A glutamate on one of the target's helices meets an arginine of the antibody in a salt bridge, and makes a good landmark for this site. Along the same helical stretch lie arginines and nonpolar side chains, with a proline-rich loop nearby. The target is a YCII-related domain-containing protein from Cladophialophora, possibly just one domain of it.

Target sequence: MASSISEYLVVIPDFANVPPEVRAEARPIHLREIQPLVDAKVVVMGGALLSRVPQPGEPPAVNGSVMMVQMESADAVRQRLESDVYHKKAIWDLDKAQIILIKCGFRTPL

Starting antibody Fv: VH: EVQLVESGGGLVQPGGSLRLSCAASGFTLRKYRMHWVRQAPGKGLEWVASIWPRDGDTSYADSVKGRFTISADTSKNTAYLQMNSLRAEDTAVYYCARNTFHEDTGYYSNALGYWGQGTLVTVSS VL: DIQMTQSPSSLSASVGDRVTITCRASQSIFDELAWYQQKPGKAPKLLIYSADYLQSGVPSRFSGSRSGTDFTLTISSLQPEDFATYYCQQGLDYPRTFGQGTKVEIK

Predicted complex (target, then binder):
Amino acid sequence: MASSISEYLVVIPDFANVPPEVRAEARPIHLREIQPLVDAKVVVMGGALLSRVPQPGEPPAVNGSVMMVQMESADAVRQRLESDVYHKKAIWDLDKAQIILIKCGFRTPL
Amino acid sequence: EVQLVESGGGLVQPGGSLRLSCAASGFTLRKYRMHWVRQAPGKGLEWVASIWPRDGDTSYADSVKGRFTISADTSKNTAYLQMNSLRAEDTAVYYCARNTFHEDTGYYSNALGYWGQGTLVTVSS
Amino acid sequence: DIQMTQSPSSLSASVGDRVTITCRASQSIFDELAWYQQKPGKAPKLLIYSADYLQSGVPSRFSGSRSGTDFTLTISSLQPEDFATYYCQQGLDYPRTFGQGTKVEIK
Repeated sequence: MASSISEYLVVIPDFANVPPEVRAEARPIHLREIQPLVDAKVVVMGGALLSRVPQPGEPPAVNGSVMMVQMESADAVRQRLESDVYHKKAIWDLDKAQIILIKCGFRTPL
Repeated sequence: EVQLVESGGGLVQPGGSLRLSCAASGFTLRKYRMHWVRQAPGKGLEWVASIWPRDGDTSYADSVKGRFTISADTSKNTAYLQMNSLRAEDTAVYYCARNTFHEDTGYYSNALGYWGQGTLVTVSS
Repeated sequence: DIQMTQSPSSLSASVGDRVTITCRASQSIFDELAWYQQKPGKAPKLLIYSADYLQSGVPSRFSGSRSGTDFTLTISSLQPEDFATYYCQQGLDYPRTFGQGTKVEIK
């Protein structure tokens, strides 16, 4: 039986009170773990959730992550999220994660 | 006010040793990744080493691995670079630097937002 | 190791000119790119972090942008105090690496 691939919008809030330095030290590890999925076009968009619009000269106020993921099921997506350094370091509140089945109509490059 | 003050530079013969200090004030060293970056005369910037004092996690440039050791003493709010087996190509101004942290949003960046004035190390016979 | 290639290595410009400096990463670094300014005898000063965020206290004539692995620092109207050497630096992986620098000189 061949597996079909679906698209998921994944929205993951952080736990409250994650120390910013812990998140920042984990980010390069997270990005290195994500890189093979980006190269294989499994992850086709990714970024940070912000709690507010930054003013000029203001740094972002990050409170989570967002990704668009192409996988065989929502369960496969959740399993990948559980392997991520952001989960292992108690940054992501996966109990509040949304894994939303979508059909992407268009994307433009950065 | 965040300040970083390097000390311990000087003239040393090849094969010698030197210990650099980076005295920090205006912040708690334990929370922040600290770096050493060097610049040979007339040349560009070269990253040397980093430490996250919370965990003791360290990284080194290949050119210094096995010869240099970065450390931190959080009770003295000071980072160190122990430099052994020094070579002429280690001649440079050595800067300590801190990762950027934005208190108002809690944003922590891998960019180096704070730098000391530098200390000169000259390795020559 | 991630190589950062800056261009040009030097340029001459007049006060008021729009200046662009580019930096190319040898592999994806996402948005983990910073820009620094350095004047002779001084430590580097952070201008831009995370590819396009302006550091506090840096004039708004400085801006950063990204297209894939190509990063650009723009000075919209060059001022006398902007004659300096500029470096990019990737913050994704160890060893951290800098571009070789771009010297901006008076024409």

H: and L: mark the binder's heavy and light chains, each numbered sequentially rather than by an antibody scheme; residues without a prefix belong to the target. Every structure and change in binding here is computed, not measured.

The landmark pair is E25 and H:R33. Heavy-chain loops also cover P20 to A24 and the loop around P59, while light-chain acids face R27 and R32. Each design mutates the incumbent, the best design so far.

## Design 1

Do you think H:R54Y, L:D31A and L:Y49W push affinity up or down?

Prediction: down, so the starting design stays.

In CDR-L1, alanine gives up the salt bridge from L:D31 to R27, a plausible cost. The framework tryptophan L:W49 adds P60 to the existing P59 contact, apparently without compensating. In CDR-H2, H:R54 only grazes E21 and V22, and its replacement finds no steady partner.

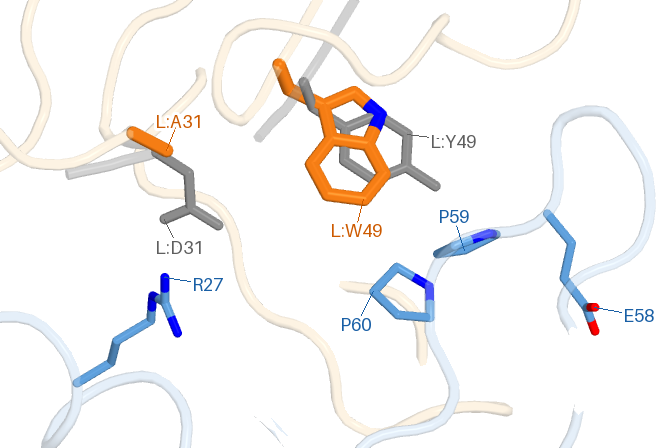
L:Y49W and L:D31A near R27 and E58 to P60, with old side chains gray, new ones orange and target residues blue. These views use one predicted model apiece and draw its polar contacts as dashes; only those that persist from model to model count as bonds in the text.

## Design 2

What's the likely effect of H:R54D, H:T105Y and L:E32T?

Prediction: a gain in binding, making this the incumbent.

In CDR-H3, H:T105 lies along E58 to A61 and hydrogen-bonds to the P60 backbone. The longer tyrosine packs against R52, E58 and P59 and hydrogen-bonds to E58. Its broad ring may suit this loop, though the three mutations share the credit. L:T32 surrenders a salt bridge to R27, H:D54 makes no stable contact, and L:L92 gains packing and a backbone hydrogen bond with R32.

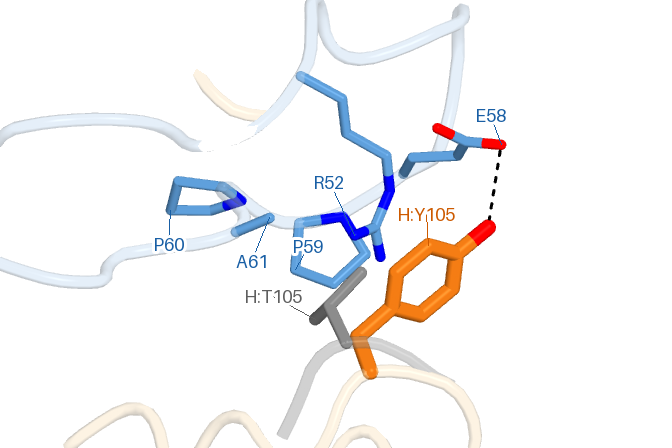
H:T105Y beside R52 and E58 to A61.

## Design 3

Would H:Y105S, L:T32E and L:L92F help or hurt the interaction?

Prediction: they hurt considerably.

H:S105 touches only A61, abandoning the tyrosine's packing and hydrogen bond. In CDR-L3, L:F92 still rests on L31 and R32 but lacks the backbone hydrogen bond. L:E32 restores the salt bridge to R27, which apparently cannot offset these losses.

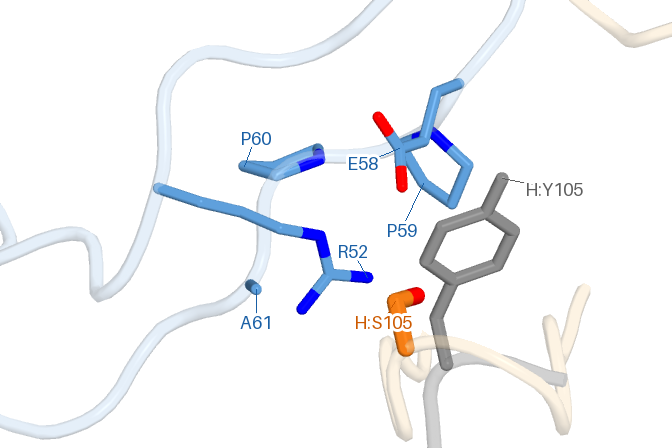
H:Y105S with R52 and E58 to A61.

## Design 4

Estimate whether H:Y107W, L:Y53I, L:L92F and L:D93G improve, impair or maintain binding.

Prediction: they likely impair it severely.

Glycine removes the salt bridge and packing between L:D93 and R32. In CDR-L2, L:I53 keeps only P60 of the three prolines its tyrosine covers, while H:W107 trades P59 for R27 and V62. L:F92 preserves the leucine's contacts. The missing charge pair and thinner proline coverage are both plausible causes.

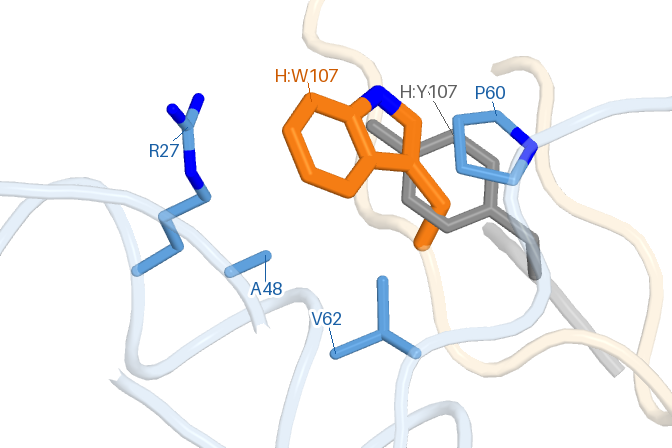
H:Y107W near R27, A48, P60 and V62, with the old binder laid onto the new pose.

## Design 5

How should the H:R33K variant rank against the incumbent in binding?

Prediction: far below it.

This lone CDR-H1 mutation keeps the positive charge, yet lysine holds neither the salt bridge nor the packing with E25. L:L92 also loses its hold on R32. Arginine's longer reach and flat guanidinium group, which can donate two hydrogen bonds to a carboxylate, probably matter beyond charge alone.

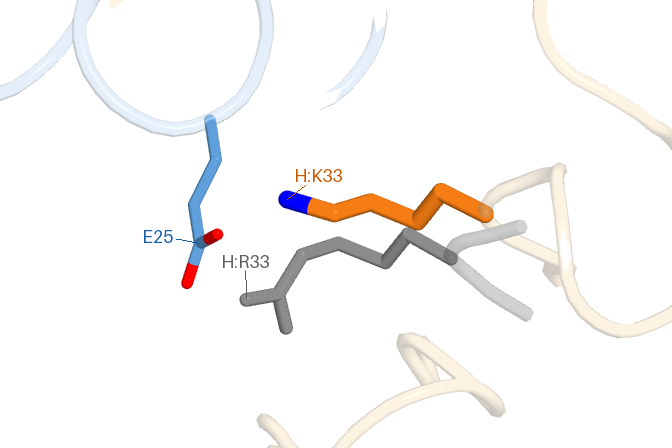
H:R33K opposite E25.

## Design 6

Which way do H:Y108R, L:D31W and L:R96S move affinity?

Prediction: sharply down.

The variant cannot be placed reliably on the target, so its contacts are unknown. It removes the H:Y108 ring from P20, E21 and A24, and the L:D31 acid from R27; L:R96 only brushes P28. The first two seem the likelier sources of the loss.

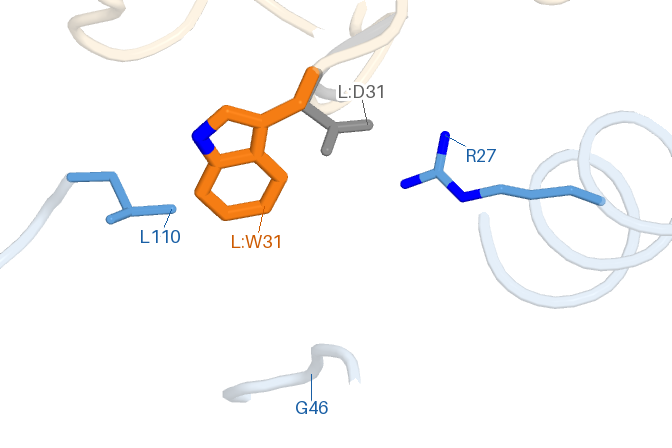
L:D31W near R27, G46 and L110, with the variant laid onto the earlier design's pose.

## Design 7

What is H:D54Y likely to do?

Prediction: improve binding, and it becomes the incumbent.

Neither residue contacts the target steadily. Nearby, H:K31 picks up E21 as H:W52 lets go of it, which hardly explains the gain. Removing a negative charge near the acidic E21 and E25 may help. The same tyrosine appears in design 1, a reminder that a group's result is no verdict on each member.

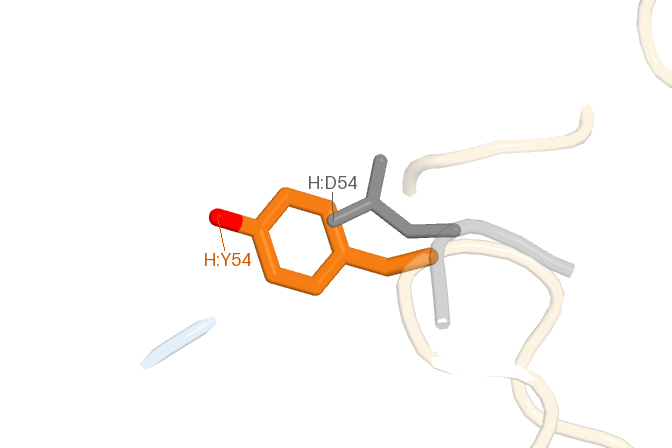
H:D54Y, with no target residue close enough to be drawn.

## Design 8

Do H:W52F, H:H102Y and H:Y105S help or hurt?

Prediction: they hurt a great deal.

H:F52 keeps the tryptophan's E25 contact and adds E21, and H:Y102 sits on P59 as the histidine does. The conspicuous change is H:S105, which merely skims P59 and loses R52 and E58. This echoes design 3, although serine is isolated in neither.

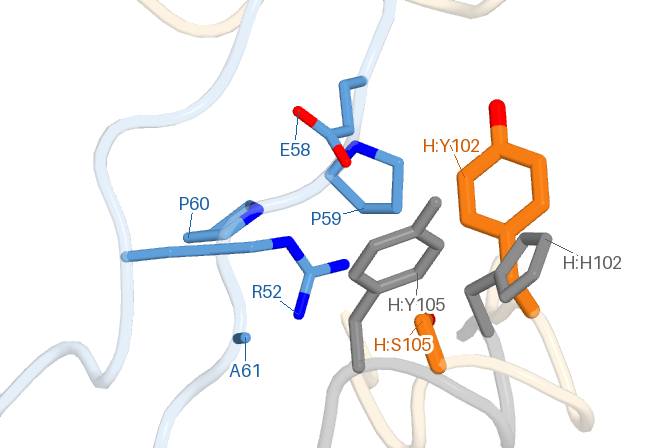
H:Y105S and H:H102Y near R52 and E58 to A61.

## Design 9

Would you expect H:W52N, H:N110V, L:F30M and L:Y53V to improve, impair or maintain binding?

Prediction: they impair it heavily.

No trustworthy binding arrangement emerges. Three aromatic rings vanish together: H:W52 from E25, L:F30 from L31, Q35 and V38, and L:Y53 from P54 and P60. H:N110 has only glancing contact with A24 and P28. Losing so much packing surface could explain the result.

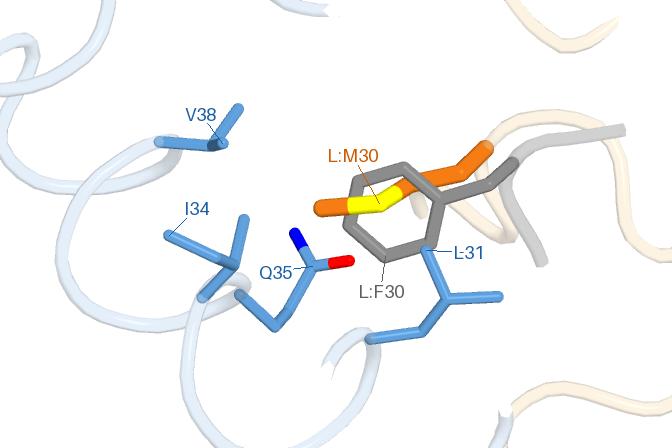
L:F30M beside L31, I34, Q35 and V38.

## Design 10

Where does a variant with H:N110P, L:T32Y, L:D52S and L:L92Y rank against the incumbent?

Prediction: above it, so all four mutations carry forward.

Where L:T32 scarcely reaches the helix, L:Y32 packs on R27 and P28 and hydrogen-bonds to R27. L:Y92 keeps the leucine's contacts with L31 and R32 and adds P28. Tyrosine plausibly suits this patch by combining a ring for packing with a polar tip. H:P110 and L:S52 have no steady partners, but could act indirectly.

The binder also shifts: H:W52 gains E21 and V22, and H:Y54 reaches V22. Some loop contacts go, including the H:Y105 hydrogen bond to E58.

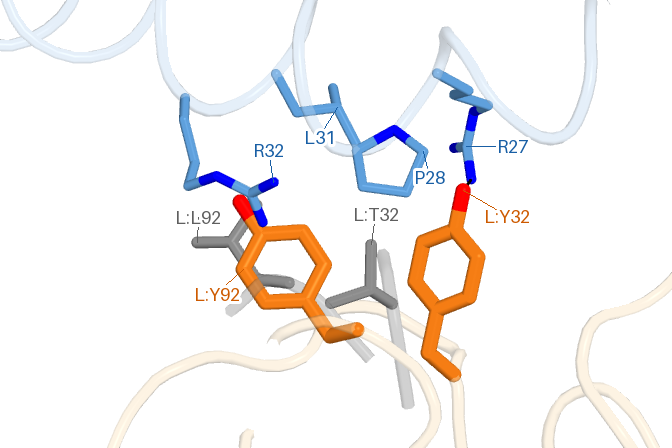
L:L92Y and L:T32Y alongside R27, P28, L31 and R32.

## Design 11

In your view, do H:N99S, L:F30R and L:Y92H raise or lower affinity?

Prediction: they lower it greatly.

The modelled complex is too uncertain to read. In the incumbent, H:N99 of CDR-H3 hydrogen-bonds to E25, L:F30 packs on L31, and L:Y92 spans P28, L31 and R32. Serine may be too short, histidine offers less surface, and arginine brings positive charge toward a helix already bearing R27 and R32.

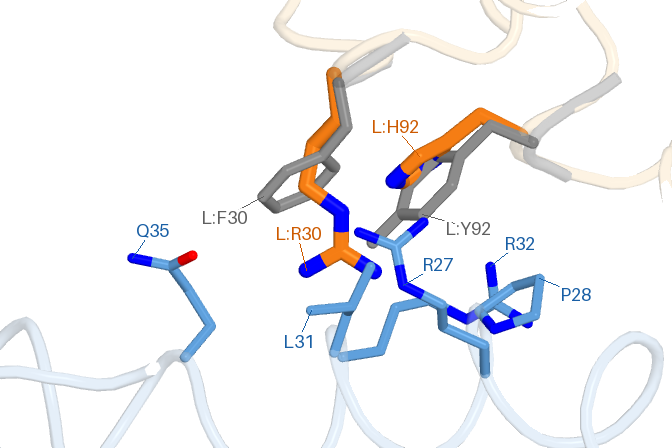
L:Y92H and L:F30R near R27, P28, L31, R32 and Q35, with the variant laid onto the earlier design's pose.

## Design 12

What's the likely effect of H:Y54F, L:Y53H and L:D93Q?

Prediction: a large loss in binding.

This variant has no dependable docked structure either. The mutations alter H:Y54 on V22, L:Y53 on G57 to P59, and L:D93 on R32. Neutral glutamine cannot form that last salt bridge, a suspect shared with design 4.

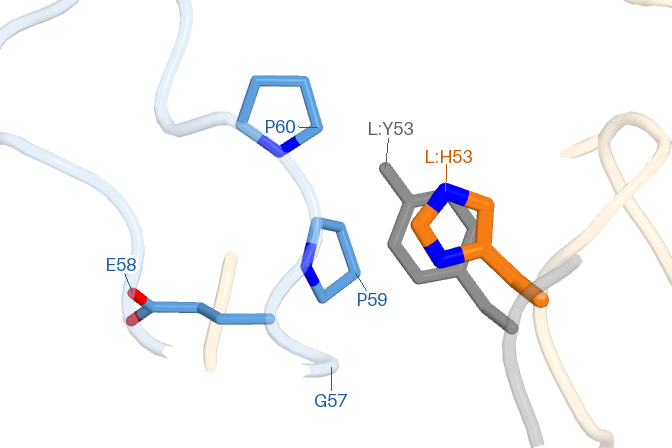
L:Y53H beside G57 to P60.

## Design 13

Would H:N99Y help or hurt the interaction?

Prediction: it hurts badly.

Asparagine's hydrogen bond to E25 gives way to a faint touch, and H:Y108 also loses its hydrogen bond and packing with E25. Since this mutation stands alone, the loss belongs to it. The bulky ring probably disrupts a close-fitting polar network.

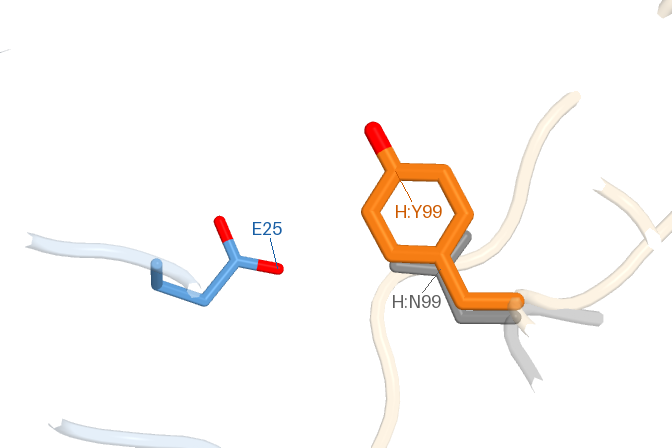
H:N99Y next to E25.

## Design 14

Estimate how H:W52F, L:Y32E and L:Y53F affect binding.

Prediction: they likely impair it substantially.

H:F52 retains E25 but loses E21 and V22. L:E32 forms a salt bridge with R27 and touches L31, giving up the ring's packing on R27 and P28. L:F53 moves from G57–P59 to P60. The binder shifts, and H:N99 loses its bond to E25. As in design 3, the added charge pair seems insufficient compensation.

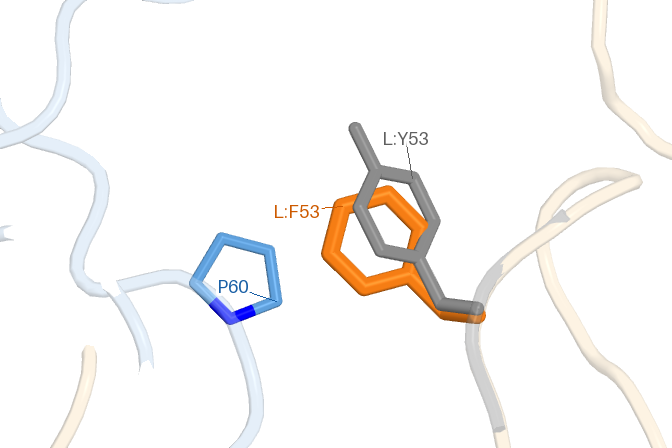
L:Y53F near P60, with the old binder laid onto the new pose.

## Design 15

How should H:W52H, H:N99R, H:Y105T and H:Y108V together rank against the incumbent?

Prediction: well below it, by a wide margin.

H:H52 and H:R99 turn to E21, with a hydrogen bond and a salt bridge respectively. H:V108 keeps only P20 and A24, and H:T105 exchanges P59 for P60 and A61. Three positions thus abandon E25, and the new bonds to E21 appear to be a poor substitute.

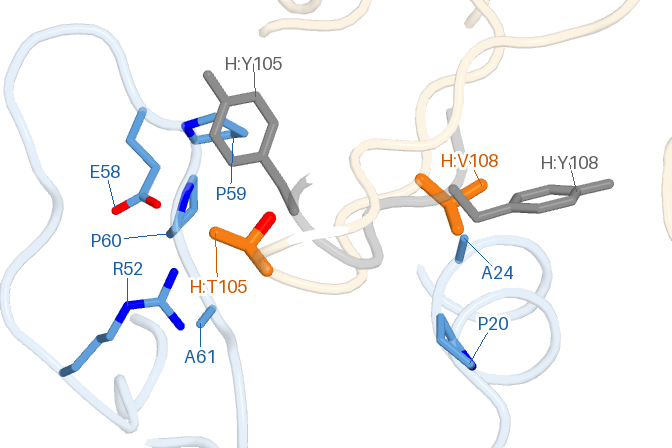
H:Y108V and H:Y105T with P20, A24, R52 and E58 to A61.

## What the target wants

The best overall is design 10, predicted to bind far better than the start, with a confidently modelled interface. Its net mutations are H:R54Y, H:T105Y, H:N110P, L:E32Y, L:D52S and L:L92Y.

Final sequence: VH: EVQLVESGGGLVQPGGSLRLSCAASGFTLRKYRMHWVRQAPGKGLEWVASIWPYDGDTSYADSVKGRFTISADTSKNTAYLQMNSLRAEDTAVYYCARNTFHEDYGYYSPALGYWGQGTLVTVSS VL: DIQMTQSPSSLSASVGDRVTITCRASQSIFDYLAWYQQKPGKAPKLLIYSASYLQSGVPSRFSGSRSGTDFTLTISSLQPEDFATYYCQQGYDYPRTFGQGTKVEIK

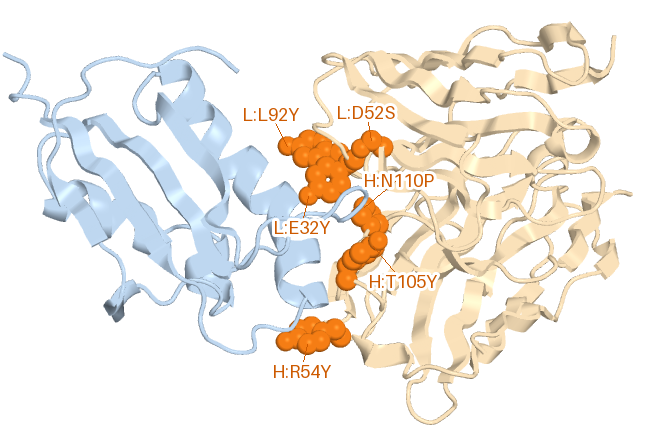
The final complex, with the target pale blue, the binder pale orange and side chains that differ from the start as orange spheres.

The predictions favor a precise network around E25: arginine at H:33, a compact amide at H:99, and H:Y108 supplying both packing and a hydrogen bond. Single mutations argue directly against lysine at H:33 and tyrosine at H:99, and favor tyrosine over aspartate at H:54.

The remaining preferences rest on grouped mutations and are less certain. They favor aromatic surfaces: H:W52 over E21, V22 and E25; L:Y32 and L:Y92 around P28; L:F30 on L31; and H:Y105, H:Y107 and L:Y53 around P59. They also favor keeping the aspartates L:D31 and L:D93 opposite R27 and R32. The changes to avoid, on these predictions, are shrinking those rings, neutralizing those acids, and trading away E25 contacts or broad packing for a new salt bridge.